# Fitting a minibinder to lumazine synthase

The surface this binder covers is made of helices, strands and neighbouring loops, with hydrophobic side chains lying among polar and charged ones. It belongs to 6,7-dimethyl-8-ribityllumazine synthase, an enzyme of riboflavin biosynthesis.

Target sequence: MTDGFAISLVVGAFHRESCETMVSEALSVASALGLDVRDEVWVPGSMEKPLATKRLLERDDIDAVVVLGIIERGETAHGHVMGQAVIQALINLQLETNKPVGVGILGPDILPEQIPPRLGPYAQSAVRAVHAMLIP

Starting binder, 63 residues: MTEEERRDAAFDFLLEAVRSAVSNGHTMTEAELAHLVNFVSLFYDVPAEGLLPEFLREARKLQ

The predicted pose of the binder on its target:
Amino acid sequence: MTDGFAISLVVGAFHRESCETMVSEALSVASALGLDVRDEVWVPGSMEKPLATKRLLERDDIDAVVVLGIIERGETAHGHVMGQAVIQALINLQLETNKPVGVGILGPDILPEQIPPRLGPYAQSAVRAVHAMLIP
Amino acid sequence: MTEEERRDAAFDFLLEAVRSAVSNGHTMTEAELAHLVNFVSLFYDVPAEGLLPEFLREARKLQ
């Protein structure tokens, strides 16, 4: 059921139950697209995502990484600064490794009631984006 | 943030990402730029179609 591309997942543990839903949705779409999911790597939070992603992208047997998580609407501006830094780091990793990264990170300006309806679509979109970049 | 504020922030972020890539010696293809818009638009929760045409024009000037 694979088309020859291997991907891995990097998932933040903040809002773990919701992130488990995102992982389930990502696995379902990956299977439907014929992507082989090699690793599911959980990290404490969003600041840990770039290093985990880098380690996976440096493997010769991994073609892409999908990064999932939630940055809660900030009680401070910290969430926006952190989110932007993480996204920039992931962009840089794509260019450095010439491998796509898919991003399905909710927030930082998201309300709790907005989270459930976005879990599926964000996870699915992240996987589909990676698949689109991998196919010729 | 309002949708317009998120759109402006997303657009500014996209342009800065291109400038950073150029300063590091990278030139992104149109497909790579579209991919970038897709995941930045998801992060900022704004429609990609509202960003992409203008972003492509501005990115071309920077590269």
């Amino acid at each position: 059921m694979t088309d020859g591309f291997a991907i891995s997942l990097v998932v933040g543990a903040f809002h773990r139950e919701s992130c488990e839903t995102m992982v389930s949705e990502a696995l379902s779409v990956a299977s439907a697209l014929g992507l082989d999911v090699r690793d599911e790597v959980w990290v404490p939070g969003s600041m840990e995502k770039p290093l985990a992603t880098k380690r996976l992208l440096e493997r010769d047997d991994i073609d892409a990484v999908v990064v999932l998580g939630i940055i809660e609407r900030g009680e401070t501006a910290h969430g926006h600064v952190m989110g932007q830094a993480v996204i920039q780091a992931l962009i840089n990793l794509q260019l450095e490794t010439n491998k796509p990264v898919g991003v399905g990170i909710l927030g930082p300006d998201i309300l709790p009631e907005q989270i459930p309806p976005r879990l599926g679509p964000y996870a699915q979109s992240a996987v589909r984006a990676v698949h689109a970049m991998l196919i010729p | 943030m309002t949708e317009e504020e998120r759109r402006d922030a997303a657009f500014d972020f996209l342009l800065e990402a291109v400038r950073s890539a150029v300063s590091n010696g990278h030139t992104m293809t149109e497909a790579e730029l579209a991919h970038l818009v897709n995941f930045v638009s998801l992060f900022y929760d704004v429609p990609a179609e509202g960003l992409l045409p203008e972003f492509l024009r501005e990115a071309r000037k920077l590269q």

All structures and binding effects here are computed, not measured, and may be mistaken. Each variant adds one mutation to the baseline, the best binder so far.

## R to Y at position 6

Problem: Would R to Y at position 6 help or hurt the interaction?

Solution: It is predicted to hurt. R6, in the binder's first helix, has no steady target contact, and the tyrosine variant cannot be placed reliably, so contacts leave the loss unexplained.

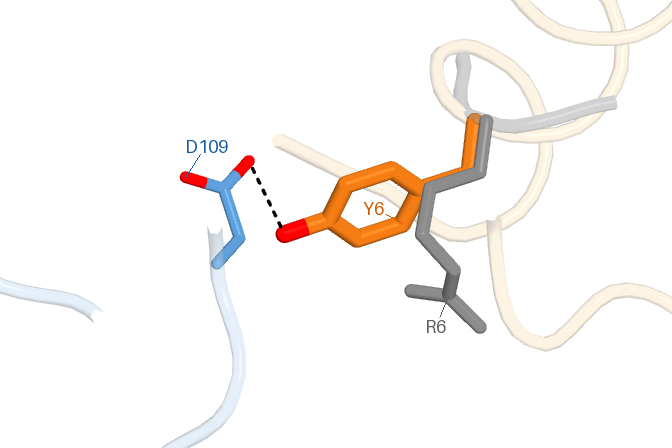
R to Y at position 6 near target D109, with the old side chain gray, the new one orange and target residues blue. Dashes in these pictures mark polar contacts in a single prediction; only those that persist from model to model count as bonds in the text.

## H to W at position 35

Problem: True or false: H to W at position 35 would cost some binding.

Solution: True, predicted binding falls. H35, in the binder's second helix, hydrogen-bonds to target Q94 and the V101 backbone and rests against A129 and M133. Tryptophan's placement is uncertain; it may be too bulky.

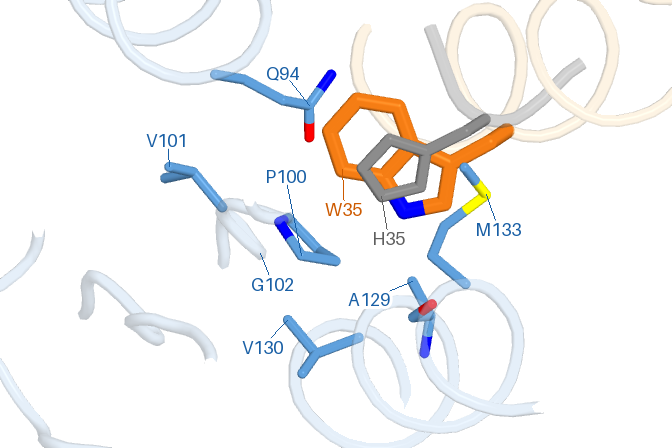
H to W at position 35, with target Q94, V101, A129 and M133.

## H to Y at position 35

Problem: Does H to Y at position 35 improve complementarity?

Solution: No, modelled binding worsens. No dependable arrangement emerges, but tyrosine's larger ring may also fit poorly where histidine meets target Q94 and V101.

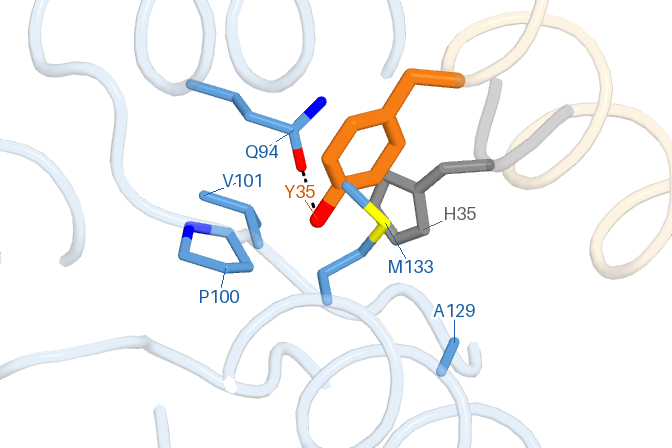
H to Y at position 35, with target Q94, V101 and M133.

## L to E at position 42

Problem: How does L to E at position 42 affect recognition of the target?

Solution: Predicted recognition suffers. The binder's second-helix L42 lies against target Y122 and S125, its backbone hydrogen-bonding to Y122. Glutamate's contacts are uncertain, though partly burying a charge is plausibly costly.

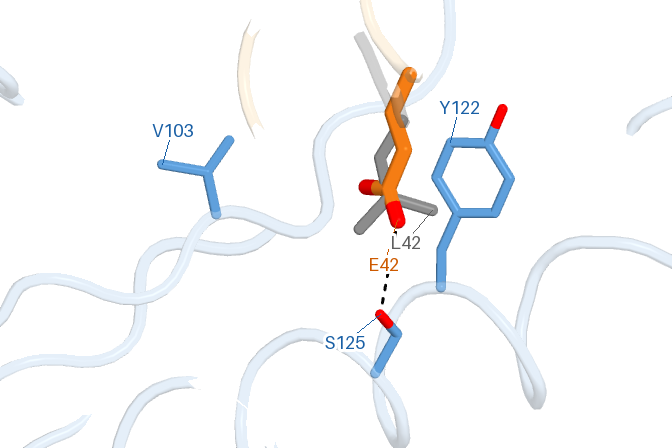
L to E at position 42, with target V103, Y122 and S125.

## N to R at position 24

Problem: Is binding impaired by N to R at position 24?

Solution: Not at all; predicted binding is enhanced. The binder's first-helix N24 has no lasting contact, whereas arginine reaches target N92 and forms a salt bridge with E96. Length and positive charge probably both help. R24 joins the baseline.

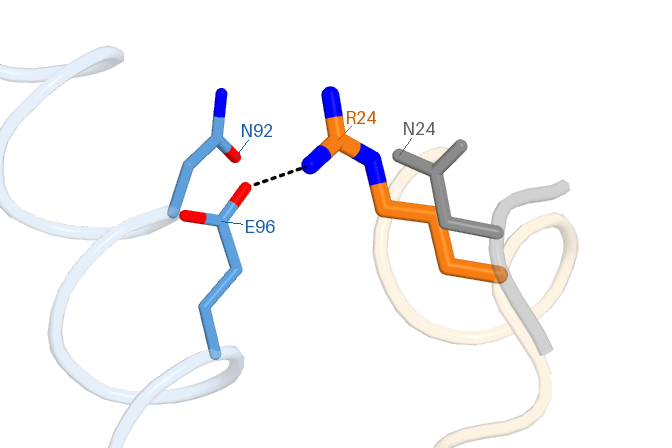
N to R at position 24, with target N92 and E96.

## Y to S at position 44

Problem: Is Y to S at position 44 an improvement or a regression?

Solution: A large regression in predicted binding. Y44, in the binder's second helix, hydrogen-bonds to target Q84. The variant has no trustworthy bound structure; serine's hydroxyl probably cannot reach as far.

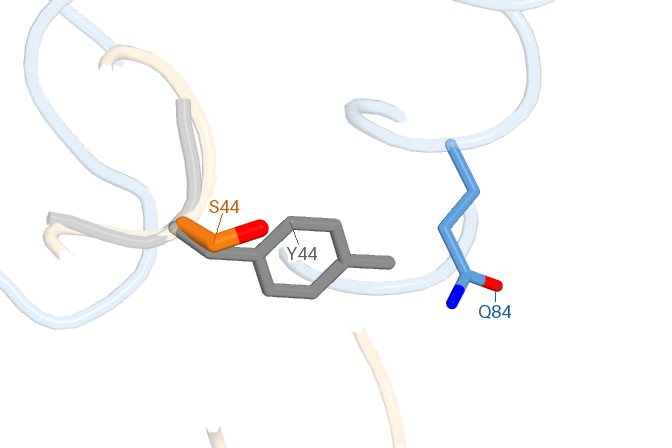
Y to S at position 44, with target Q84.

## A to R at position 31

Problem: Would A to R at position 31 help or hurt the interaction?

Solution: It is expected to help. The binder's second-helix A31 only grazes target M133. Arginine settles against M133 and hydrogen-bonds to the target backbone at A132 and I135, whose carbonyls likely suit a long donor. R31 is carried forward.

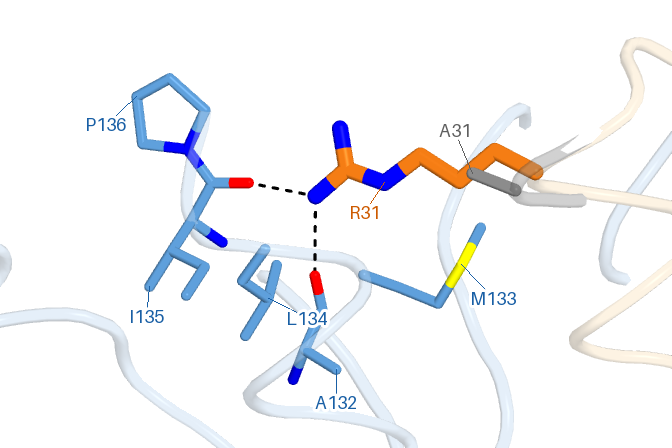
A to R at position 31, with target A132, M133 and I135.

## R to K at position 31

Problem: True or false: R to K at position 31 would cost some binding.

Solution: False; computed binding is retained. Lysine keeps the same contacts with target A132, M133 and I135, suggesting that either long, positive donor serves. Binder R24 trades its salt bridge with target E96 for a hydrogen bond to N92. The baseline keeps R31.

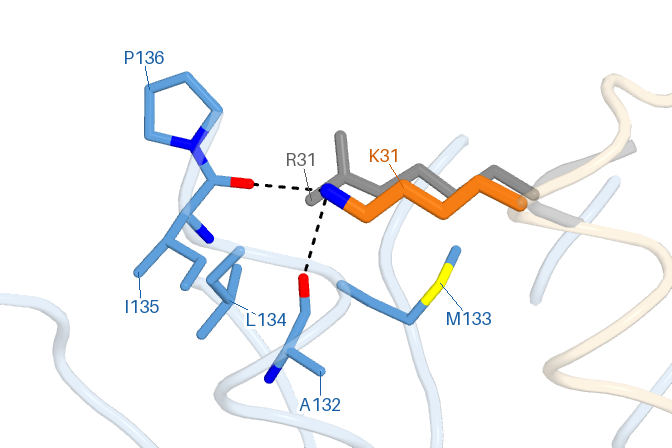
R to K at position 31, with target A132, M133 and I135.

## A to I at position 17

Problem: Does A to I at position 17 improve complementarity?

Solution: Yes, predicted binding improves. The binder's first-helix A17 just brushes target Q88 and I91, while isoleucine packs against I91, probably filling hydrophobic space.

Other shifts may contribute. Binder R6 meets target D109, and binder R24 and N38 gain hydrogen bonds to target N92 and S125 respectively. Binder F13 leaves target Q88 and I91, and binder M28 leaves target L95. I17 enters the baseline.

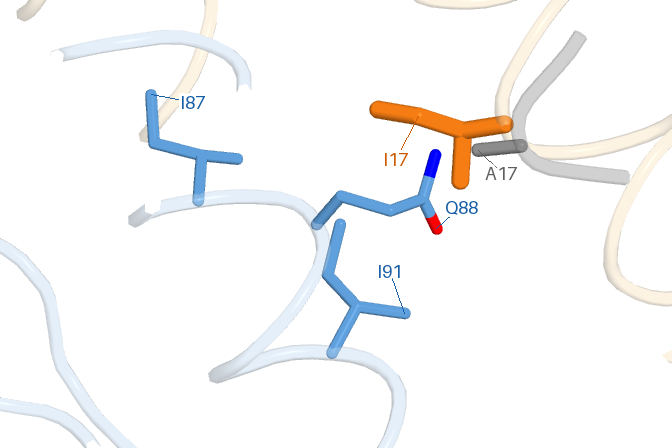
A to I at position 17, with target I87, Q88 and I91.

## F to R at position 13

Problem: What does F to R at position 13 do to recognition?

Solution: Modelled recognition suffers greatly. The binder's first-helix F13 covers target Q84 and I87. Arginine instead hydrogen-bonds to Q84 and Q88, which apparently cannot replace the ring's packing. Binder R6, R31 and N38 also lose contacts.

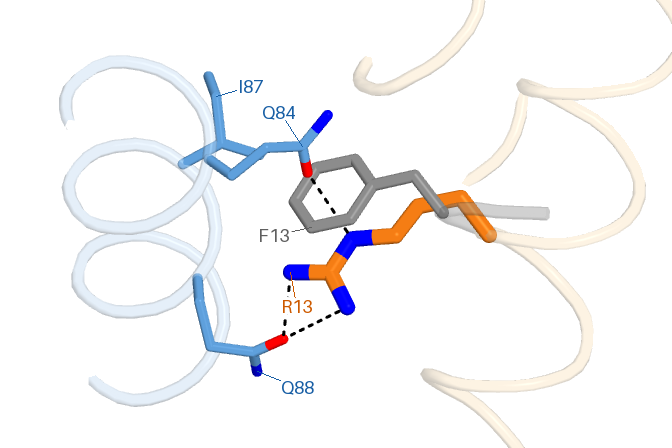
F to R at position 13, with target Q84, I87 and Q88.

## Y to V at position 44

Problem: Is binding impaired by Y to V at position 44?

Solution: Yes, predicted binding is severely impaired. The variant's geometry is unresolved, but valine's side chain cannot reproduce tyrosine's hydrogen bond to target Q84. Like serine, it may also be too short.

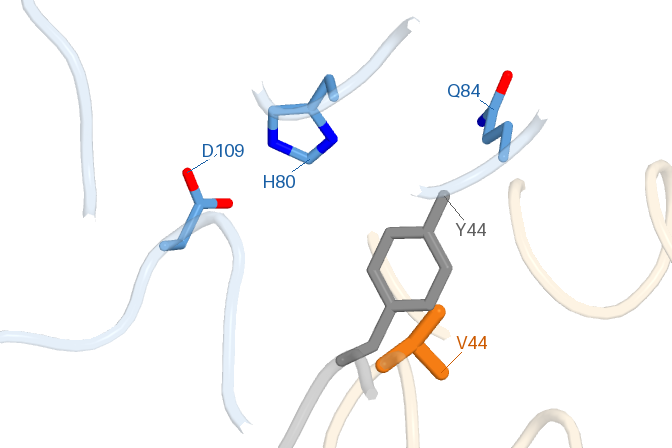
Y to V at position 44, with target H80, Q84 and D109.

## L to F at position 42

Problem: Is L to F at position 42 an improvement or a regression?

Solution: A large regression in computed binding. Phenylalanine still touches target Y122 and S125, but the backbone hydrogen bond to Y122 disappears, as does the bond from binder N38 to target S125. The ring may displace the helix.

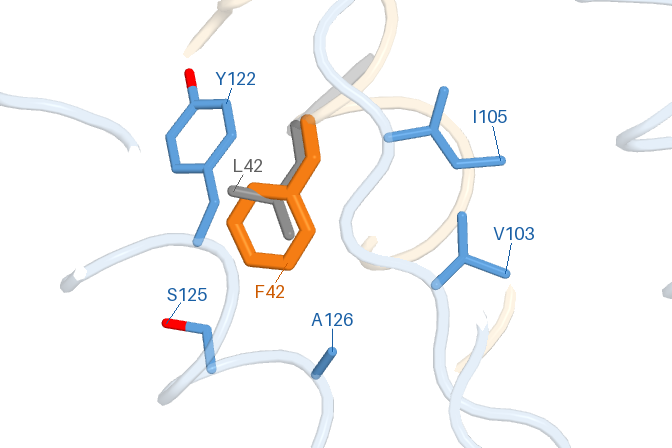
L to F at position 42, with target V103, I105, Y122 and S125.

## F to L at position 13

Problem: Would F to L at position 13 help or hurt the interaction?

Solution: It is predicted to hurt badly. Phenylalanine lies against target Q84 and I87, while leucine cannot be positioned with confidence. Together with the arginine variant, this suggests that the ring's shape matters beyond hydrophobicity alone.

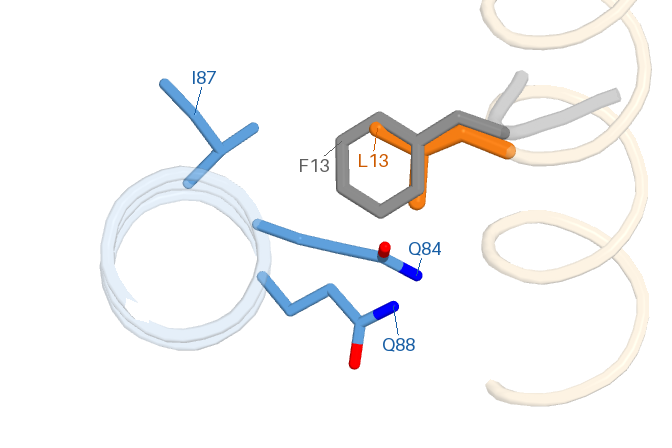
F to L at position 13, with target Q84, I87 and Q88.

## H to M at position 35

Problem: True or false: H to M at position 35 would cost some binding.

Solution: False; the variant gains predicted binding. Methionine gives up histidine's hydrogen bonds to target Q94 and V101 and nestles against Q94, A129 and M133. A flexible chain may fit where tryptophan and tyrosine do not.

Nearby, binder F39 leaves target I87 and gains V101, G102 and A129, while binder R24 and R31 lose some hydrogen bonding. M35 joins the baseline.

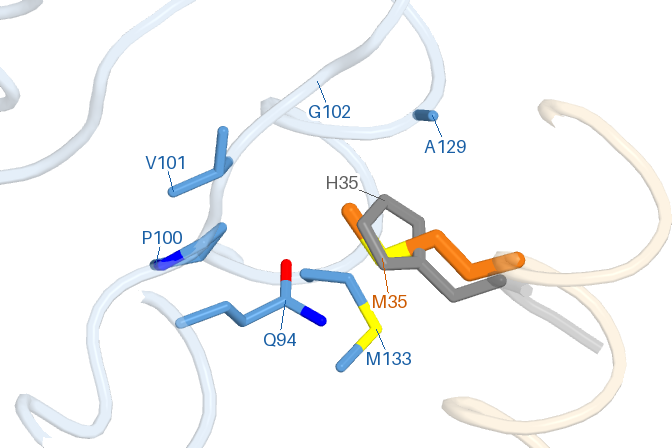
H to M at position 35, with target Q94, V101, A129 and M133.

## L to S at position 42

Problem: Does L to S at position 42 improve complementarity?

Solution: No, modelled binding worsens sharply. Serine still touches target Y122 but loses the backbone hydrogen bond to it, and contacts shift at binder M1, R31, F39 and D45. Given the glutamate and phenylalanine variants, this site seems to need both moderate size and nonpolar character.

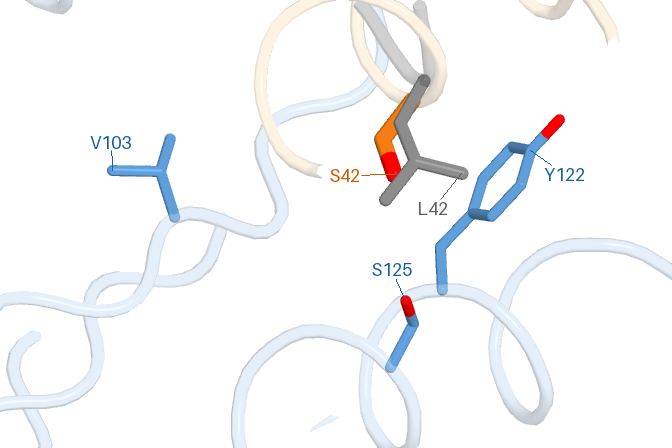
L to S at position 42, with target V103, Y122 and S125.

## L to T at position 36

Problem: How does L to T at position 36 affect recognition?

Solution: Predicted recognition looks essentially the same. The binder's second-helix L36 leans on target I91, which threonine hardly reaches. Binder I17 and F39 also cover I91, perhaps making up the difference. The baseline keeps L36.

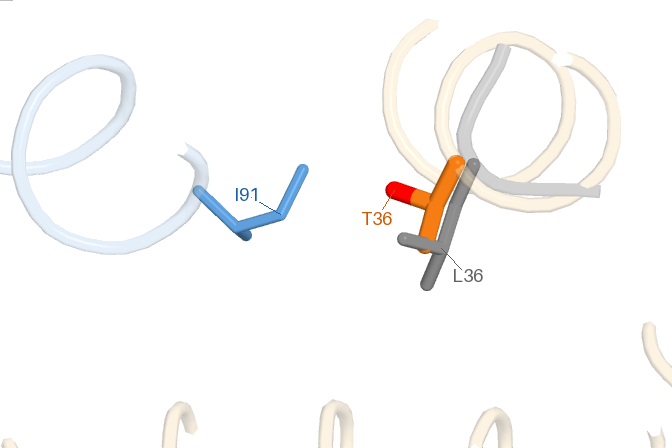
L to T at position 36, with target I91.

## H to Y at position 26

Problem: Is binding impaired by H to Y at position 26?

Solution: No, it is preserved in the prediction. At this binder loop position, either ring rests on target L95, and tyrosine adds no new contact. H26 stays.

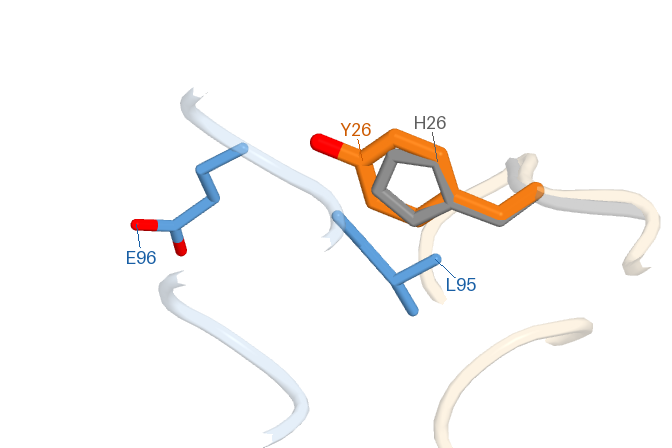
H to Y at position 26, with target L95 and E96.

## The resulting design

The best design combines A to I at position 17, N to R at position 24, A to R at position 31 and H to M at position 35. Its predicted binding is far better than the starting binder's, and its interface is modelled with confidence.

Final sequence: MTEEERRDAAFDFLLEIVRSAVSRGHTMTERELAMLVNFVSLFYDVPAEGLLPEFLREARKLQ

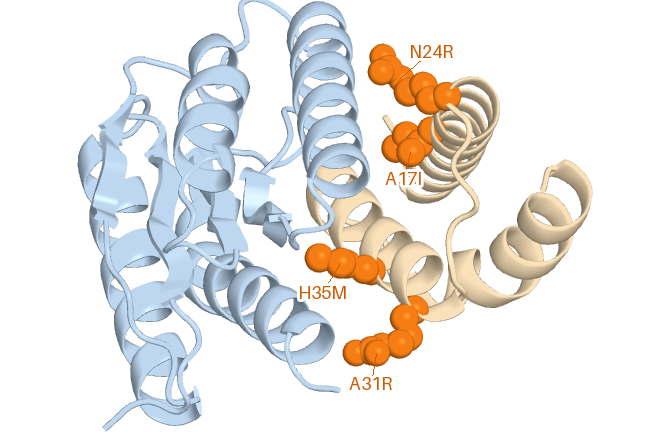
The final complex, with the target pale blue, the binder pale orange and side chains that differ from the start as orange spheres.

## What this target wants

The predictions favor a closely fitted hydrophobic centre: phenylalanine at binder position 13 against target Q84 and I87, isoleucine at 17 against I91, flexible methionine at 35 beside A129 and M133, and leucine at 42 against Y122. Binder F39 and F43 also pack broadly, though no variant tests them.

Around that centre, they favor polar groups with reach: arginine at binder position 24 for target E96, arginine or lysine at 31 for the target backbone at A132 and I135, and tyrosine at 44 for target Q84. The binder tolerates tyrosine at 26 and threonine at 36.

The largest predicted losses come from replacing binder F13 with arginine or leucine, L42 with phenylalanine or serine, and Y44 with serine or valine. Glutamate at 42, larger rings at 35 and tyrosine at 6 are also disfavored.